Biochemist: The target is plastocyanin from Sulfitobacter: MPTTFHKAAATFATVTLATSGSAVLAQTHDVMVLDQAFFPAVIYVDAGDTITFTNSSESSRTITAADKSWESEALSQGSSFSYVVDRSSSLVFTSSAGQGDGPYEGTISFDEPPLSE

The starting minibinder is: GYDFKYRVRLSNGEILYILVDEDEPNYVVARLPSYNPPVIIPISDLRSLFEFYKSKGIKYDEEYVKRILSQ

Predicted complex (target, then binder):
């Protein structure tokens, strides 16, 4: 069960309230690893969010940060890997090449998503 | 931009936009507006996407999707 954090709960503490659960509405973003692309290819996040990559492709794949700061295990079809983002996270990640397919990239953005577009 | 012909309403509140490329009939353009940009993927990847939605309990009009996948 998700734990709901209430903004008002901080009113009794010092300005520097302890931040356990400070990611009040941290979200999980599902990203599919397909044969030829990530879907979605751009993930709009806040720091503390989780990205869960699920390999739905026909090949075993490894997901690697462009700066190599993180890397998944080899993911068989149906397997998932989760990464918690922060402000220092690489903004680009890649999927290893599958059989006959070249590698492809995805992007993390801390900007507002383009819902009004 | 793309002129998306097909719109699949998902039970999670998202709408998946699909264009079947008549020049490359084994490929589609797929877009979730919440997450721009669109991607160009083979139809087999589109099949995998809907199988993923099913595995997550996300509902959609399966007859409509069958028509899209049989294009």
């Amino acid at each position: 069960m998700p734990t709901t954090f209430h903004k008002a709960a901080a009113t009794f503490a010092t300005v520097t309230l302890a931040t356990s659960g400070s990611a009040v509405l941290a979200q999980t973003h599902d990203v599919m690893v397909l044969d030829q692309a990530f879907f979605p290819a751009v993930i709009y996040v806040d720091a503390g969010d989780t990205i869960t990559f699920t390999n739905s492709s026909e090949s075993s794949r490894t997901i690697t940060a462009a700066d190599k700061s993180w890397e998944s295990e080899a993911l068989s079809q149906g397997s998932s890997f989760s990464y918690v983002v922060d402000r220092s996270s690489s903004l680009v990640f890649t999927s290893s090449a599958g059989q006959g397919d070249g590698p492809y990239e995805g992007t993390i953005s801390f900007d507002e998503p383009p819902l009004s577009e | 931009g793309y002129d998306f012909k097909y719109r699949v309403r998902l039970s999670n509140g998202e709408i998946l936009y699909i264009l079947v490329d008549e020049d490359e009939p084994n490929y589609v353009v797929a877009r979730l507006p919440s997450y721009n940009p669109p991607v160009i993927i083979p139809i087999s990847d589109l099949r995998s996407l809907f199988e993923f939605y099913k595995s997550k309990g996300i509902k959609y009009d399966e007859e409509y999707v069958k028509r899209i996948l049989s294009q």

Every structure and binding outcome we discuss is a computer prediction, not a measurement.

What do I43K and L49V do to the starting design?

Structural biologist: Their predicted effect is strongly positive, so this mutant becomes the incumbent, the design to beat. In the binder's first helix, Leu49 rests against target Met32 and Phe39, while Val49 also meets Leu34, suggesting that the shorter side chain fits this hydrophobic patch better. Binder Tyr53 gains target Met32, and binder Asn36 gains a hydrogen bond to the backbone of target Val42. Position 43 makes no lasting contact either way, but its contribution cannot be separated.

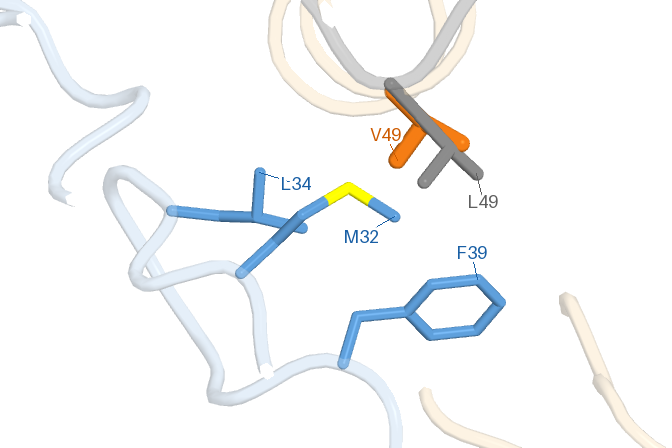
L49V beside target Met32, Leu34 and Phe39, with the old side chain gray, the new one orange and target residues blue. Throughout, dashed lines are the polar contacts of just the one model drawn; only those that persist from model to model count as bonds in the text.

Biochemist: What about adding Y35K and D45E?

Structural biologist: The calculation strongly disfavors them. Binder Tyr35, in a loop, lies against target Tyr44, Pro113 and Pro114; lysine keeps only Pro114. In the helix, binder Asp45 hydrogen-bonds to the backbone of target Asp35 and Gln36, and the longer glutamate loses the Gln36 bond. Binder Tyr27 and Pro42 also let go of that glutamine, and binder Ser48 loses its bond to target Ser56.

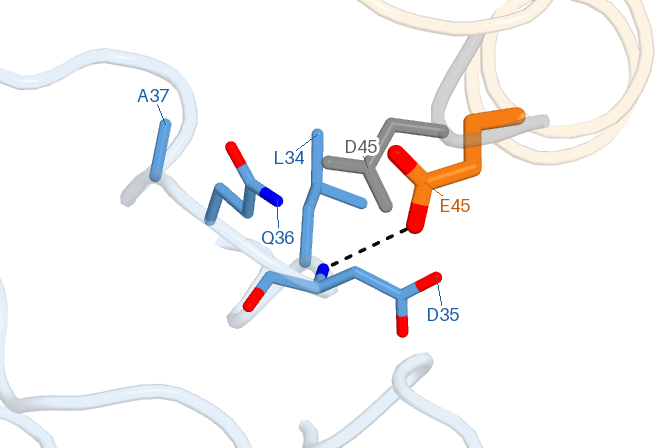
D45E with target Leu34, Asp35, Gln36 and Ala37.

Biochemist: How does L16A with R31Q fare?

Structural biologist: The predicted effect is strongly negative. In the incumbent's sheet, Leu16 sits against target Phe39 and Arg31 grazes it. The mutant cannot be placed reliably, so its contacts are unknown. Alanine may remove hydrophobic support from the interface or the binder's own fold.

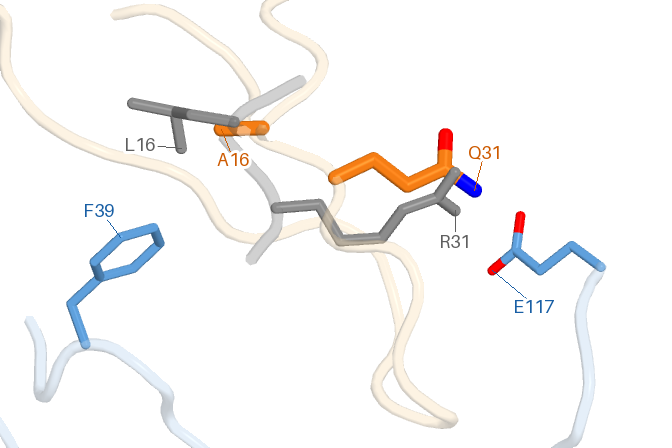
L16A and R31Q overlaid on the incumbent's pose, near target Phe39 and Glu117.

Biochemist: And P37K with V39W?

Structural biologist: That pair is heavily disfavored. Binder Pro37, in the loop, contacts target Val42, while binder Val39, on the fourth strand, contacts target Ala37 and Phe39. No dependable arrangement emerges for the mutant. Tryptophan might crowd the site, or losing proline might loosen the loop.

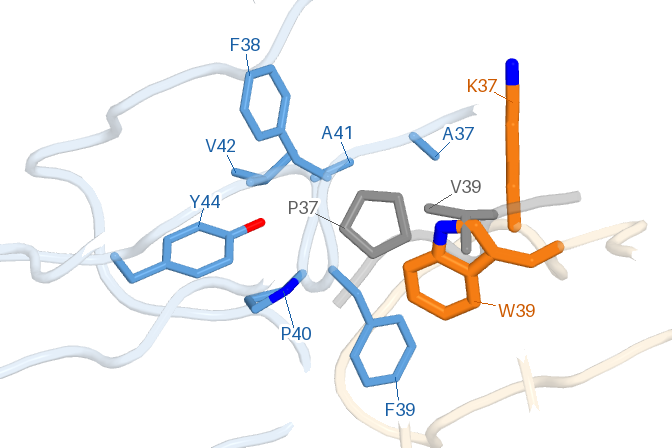
V39W and P37K near target Ala37, Phe39 and Val42.

Biochemist: What happens with P37A and D45K?

Structural biologist: The predicted effect is again very negative. The incumbent uses these positions to touch target Val42 and bond to the backbone of Asp35 and Gln36; the mutant's placement is uncertain. Lysine might seem a good partner for target Asp35, but it cannot accept hydrogen bonds as aspartate does. The missing proline could also be responsible.

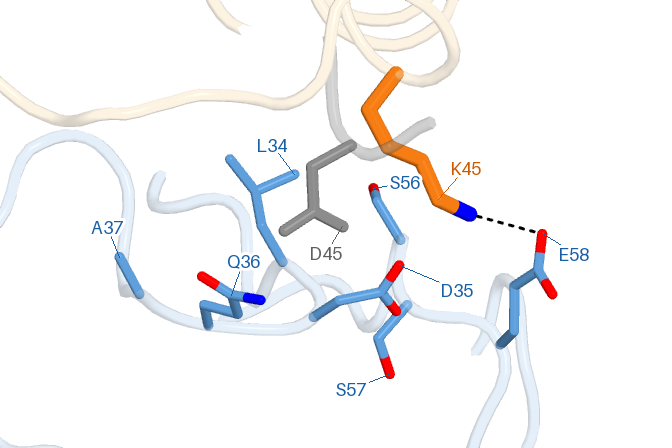
D45K near target Leu34, Asp35, Gln36 and Ser56.

Biochemist: How do N36D and P42S compare with the incumbent?

Structural biologist: They are disfavored. Binder residue 36 trades its bond to the backbone of target Val42 for a backbone hydrogen bond to Tyr44 and contact with Pro114, while neighboring binder Tyr35 loses both those partners. On the binder's fourth strand, Ser42 only brushes target Gln36, where proline sat snugly, and binder Tyr27 loses its bond to that glutamine. The losses apparently outweigh the gains.

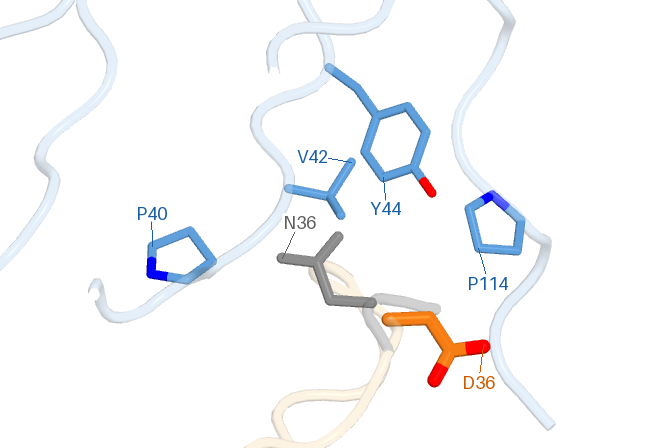
N36D with target Pro40, Val42, Tyr44 and Pro114.

Biochemist: What about D45L and F52W?

Structural biologist: The calculation disfavors them by a wide margin. In the incumbent's helix, Asp45 bonds to the target backbone and Phe52 covers target Asp30, Met32 and Thr54. Leucine's side chain cannot hydrogen-bond and tryptophan may be too bulky, but without a trustworthy mutant complex, either explanation is conjecture.

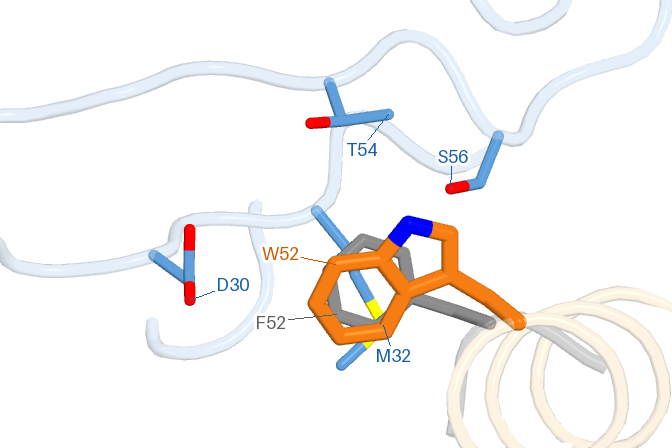
F52W overlaid on the incumbent's pose, near target Asp30, Met32 and Thr54.

Biochemist: And Y35S with F52Y?

Structural biologist: The predicted effect is positive, and both substitutions carry forward. Binder Tyr52 keeps target Met32 and Thr54 but drops Asp30. Binder Ser35 only skims the residues that tyrosine covered, and binder Asn36 exchanges its bond to target Val42 for contact with Pro40. These contacts do not readily explain the gain.

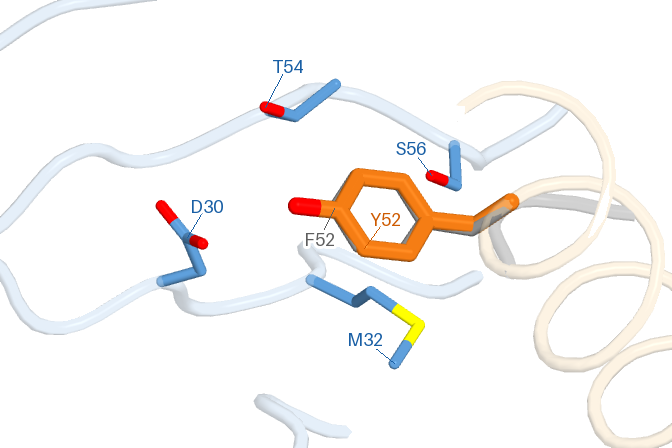
F52Y with target Asp30, Met32, Thr54 and Ser56.

Biochemist: What do R31Q and S34K do?

Structural biologist: Their predicted effect is about neutral, so the incumbent stays. Binder residue 31 remains marginal, grazing target Phe39. In the loop, binder Ser34 bonds to the backbone of target Glu117, whereas lysine leans on Ser116. Binder Asn36 regains its bond to target Val42, perhaps compensating.

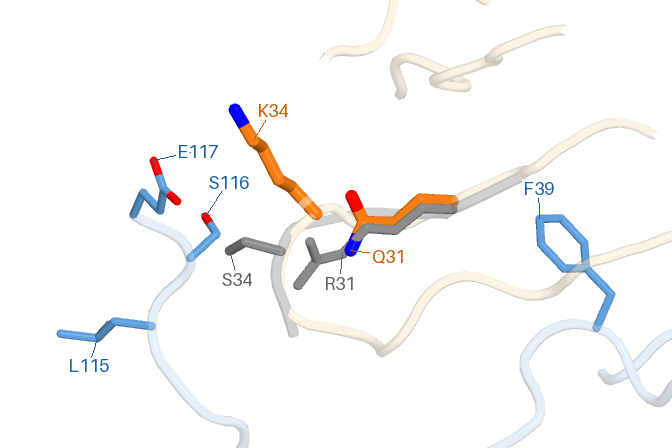
S34K and R31Q near target Phe39, Ser116 and Glu117.

Biochemist: How about S35M with N36F?

Structural biologist: This mutant is favored and becomes the incumbent. Where serine made only glancing contact, binder Met35 settles on target Phe39 and Pro40. Binder residue 36, now phenylalanine, leaves target Pro40 for Pro114 and makes a backbone hydrogen bond to Tyr44. Binder Tyr27 gains packing against target Gln36, though binder Leu16 loses target Phe39. The hydrophobic pair plausibly covers this nonpolar surface better.

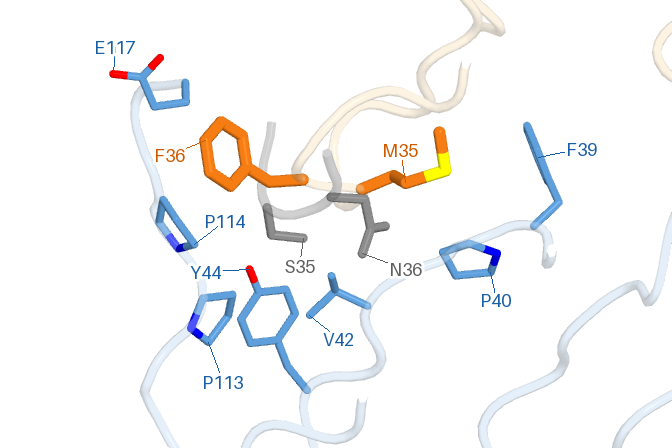
N36F and S35M with target Phe39, Pro40, Tyr44 and Pro114.

Biochemist: What follows from M35N and V49L?

Structural biologist: A strongly negative predicted effect. Binder Asn35 abandons target Phe39 and Pro40 for Ser116 and a bond to the Pro114 backbone. Binder Phe36 shifts onto target Pro40 and Tyr44, losing its hydrogen bond. In the helix, binder Leu49 lacks valine's contact with target Leu34, and binder Tyr53 loses target Met32. Either region could account for the drop.

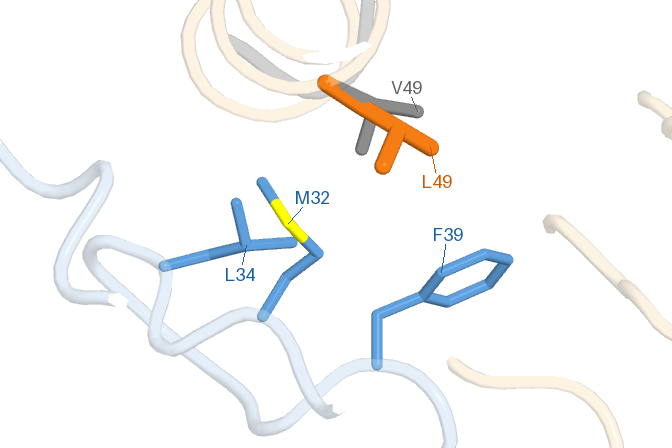
V49L with target Met32, Leu34 and Phe39.

Biochemist: And M35F with F36Y?

Structural biologist: The calculation disfavors them. Binder Phe35 contacts target Pro113 instead of Phe39 and Pro40. Binder Tyr36 lies against target Pro40, Val42 and Tyr44, without the backbone bond or the Pro114 contact. Hydrophobicity alone seems insufficient here; flexible methionine may fit where a ring does not.

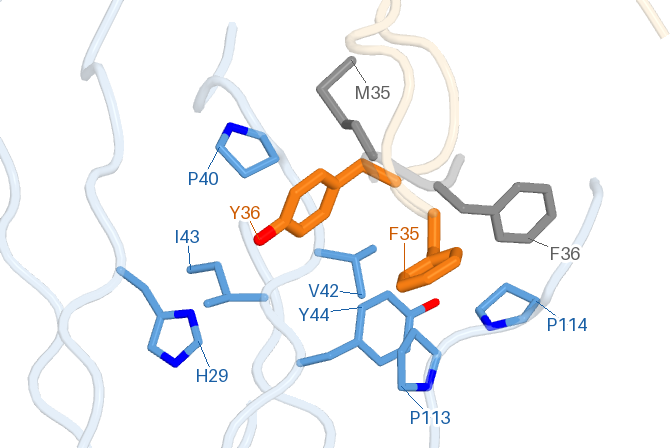
F36Y and M35F near target Pro40, Val42, Tyr44 and Pro113.

Biochemist: What about M35G and V49L?

Structural biologist: They are strongly disfavored. With no side chain, binder Gly35 loses target Phe39 and hardly reaches Pro40. Binder Leu49 again misses target Leu34, as now does binder Ile41. Packing also disappears between binder Tyr53 and target Met32, and between binder Tyr27 and target Gln36, suggesting a broadly looser fit.

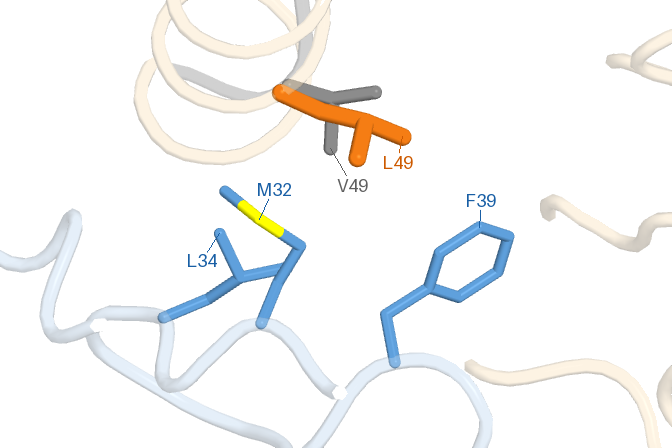
V49L beside target Met32, Leu34 and Phe39.

Biochemist: How do R31Y and V39I fare?

Structural biologist: Their predicted effect is negative. Binder position 31 has no consistent target contact before or after, and binder Ile39 touches target Phe39 as valine does. However, binder Ala30 and Met35 lose that ring while binder Leu16 gains it, and binder Phe36 loses its backbone bond. Added bulk in the sheet may displace neighbors.

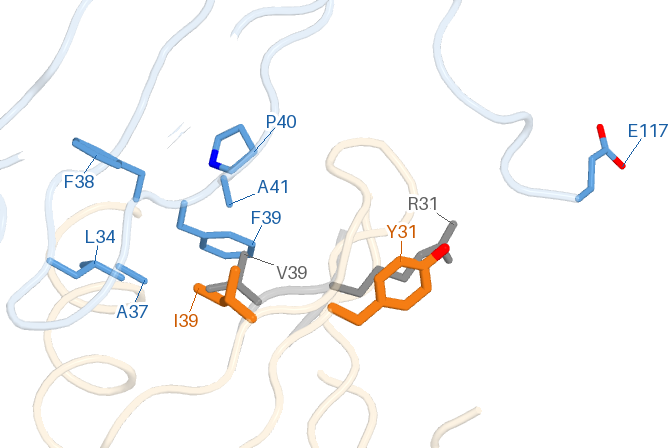
V39I and R31Y near target Ala37, Phe39 and Glu117.

Biochemist: What happens with I41H and S48N?

Structural biologist: The mutant is heavily disfavored. On the fourth strand, binder Ile41 contacts target Leu34, while histidine meets Ala37 and Phe39 instead. In the helix, binder Ser48 bonds to the backbone of target Ser56, which asparagine merely brushes. Binder Tyr27 and Phe36 lose their hydrogen bonds too, so the new shapes may unsettle the whole interface.

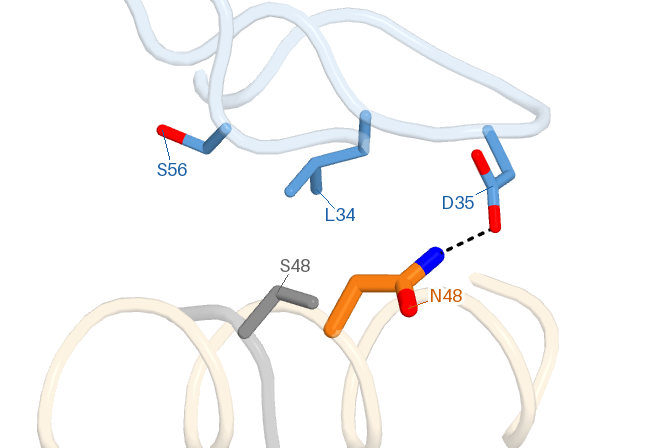
S48N with target Leu34, Asp35 and Ser56.

Biochemist: And V49L with Y52F?

Structural biologist: The predicted effect is strongly negative. Binder Phe52 retains tyrosine's contacts with target Met32 and Thr54, while binder Leu49 loses target Leu34. Every mutant restoring this leucine falls sharply, which points toward a preference for valine, although the substitution never appears alone.

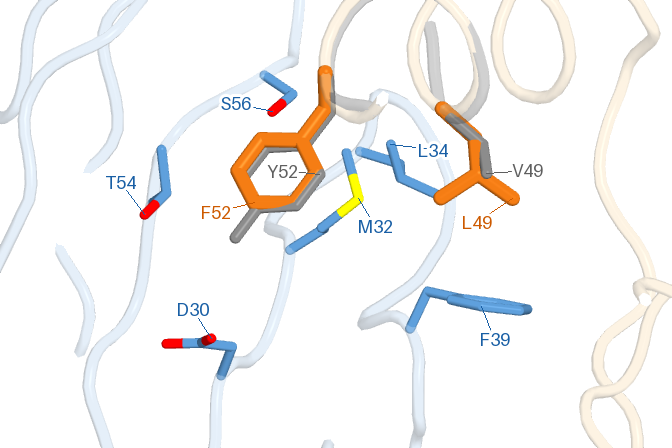
Y52F and V49L with target Met32, Leu34, Phe39 and Thr54.

Biochemist: What about F36N with Y52F?

Structural biologist: The calculation disfavors it. Binder Asn36 touches target Pro40 in place of Tyr44 and Pro114, and binder Met35 loses target Phe39 and Pro40, so the two loop residues may work together. Binder Phe52 adds target Asp30 without rescuing the mutant.

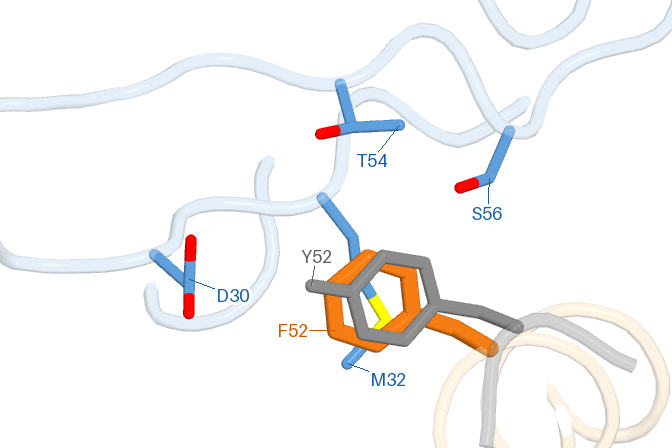
Y52F with target Asp30, Met32 and Thr54.

Biochemist: And M35G with F36N?

Structural biologist: The predicted effect is negative. Binder Gly35 takes over the backbone bond to target Tyr44, and binder Asn36 touches target Pro40, but these positions no longer cover target Phe39 or Pro114. That bond and new contacts from binder Leu16 and Val39 apparently cannot replace the lost packing.

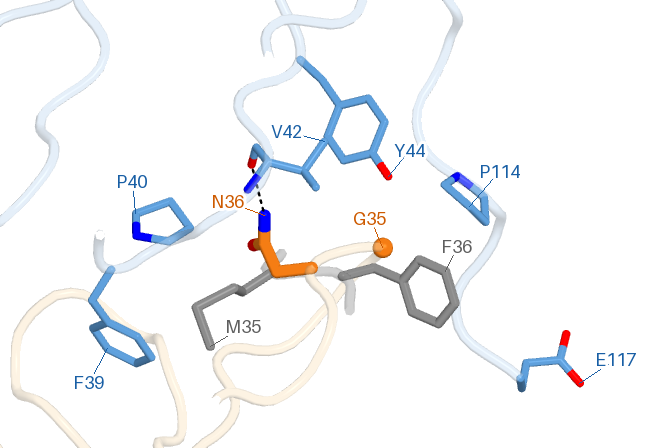
F36N and M35G near target Phe39, Pro40, Tyr44 and Pro114.

Biochemist: Which design comes out best overall?

Structural biologist: The incumbent, carrying Y35M, N36F, I43K, L49V and F52Y, is strongly favored over the start and has a confidently predicted interface: GYDFKYRVRLSNGEILYILVDEDEPNYVVARLPSMFPPVIIPKSDLRSVFEYYKSKGIKYDEEYVKRILSQ

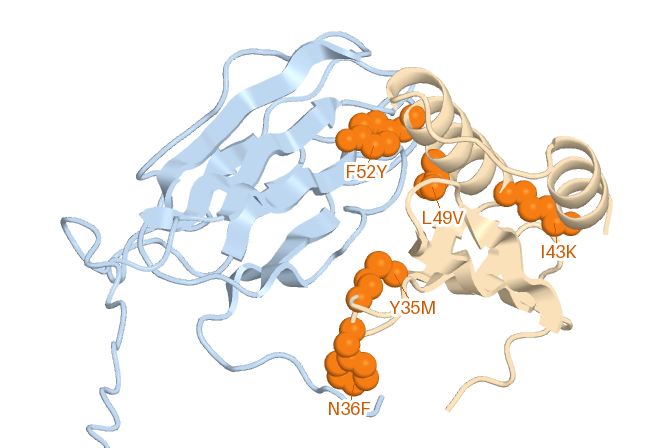
The final complex, with the target pale blue, the binder pale orange and side chains that differ from the start as orange spheres.

Biochemist: So what does this target want from a binder?

Structural biologist: The predictions favor closely fitted hydrophobic cover over target Met32, Leu34 and Phe39. The binder supplies it with compact Val49 and aromatic Tyr52 and Tyr53 in the helix, supported by its aliphatic Ala30, Leu32, Val39 and Ile41. In the binder's loop, they favor flexible Met35 beside aromatic Phe36, with Pro37 retained, extending the cover to target Pro40, Val42 and Pro114 and bonding through the backbone to target Tyr44.

They also favor keeping the binder's polar anchors: Tyr27 bonding to target Gln36, Ser48 to the backbone of target Ser56, and Asp45 to the backbone of target Asp35 and Gln36, despite the nearby like charge.

The disfavored mutants suggest avoiding leucine at binder position 49, extra bulk at 39, replacement of Asp45 or Pro37, and polar residues at 41 or 42. Because the substitutions come in pairs, each single-position preference remains an inference.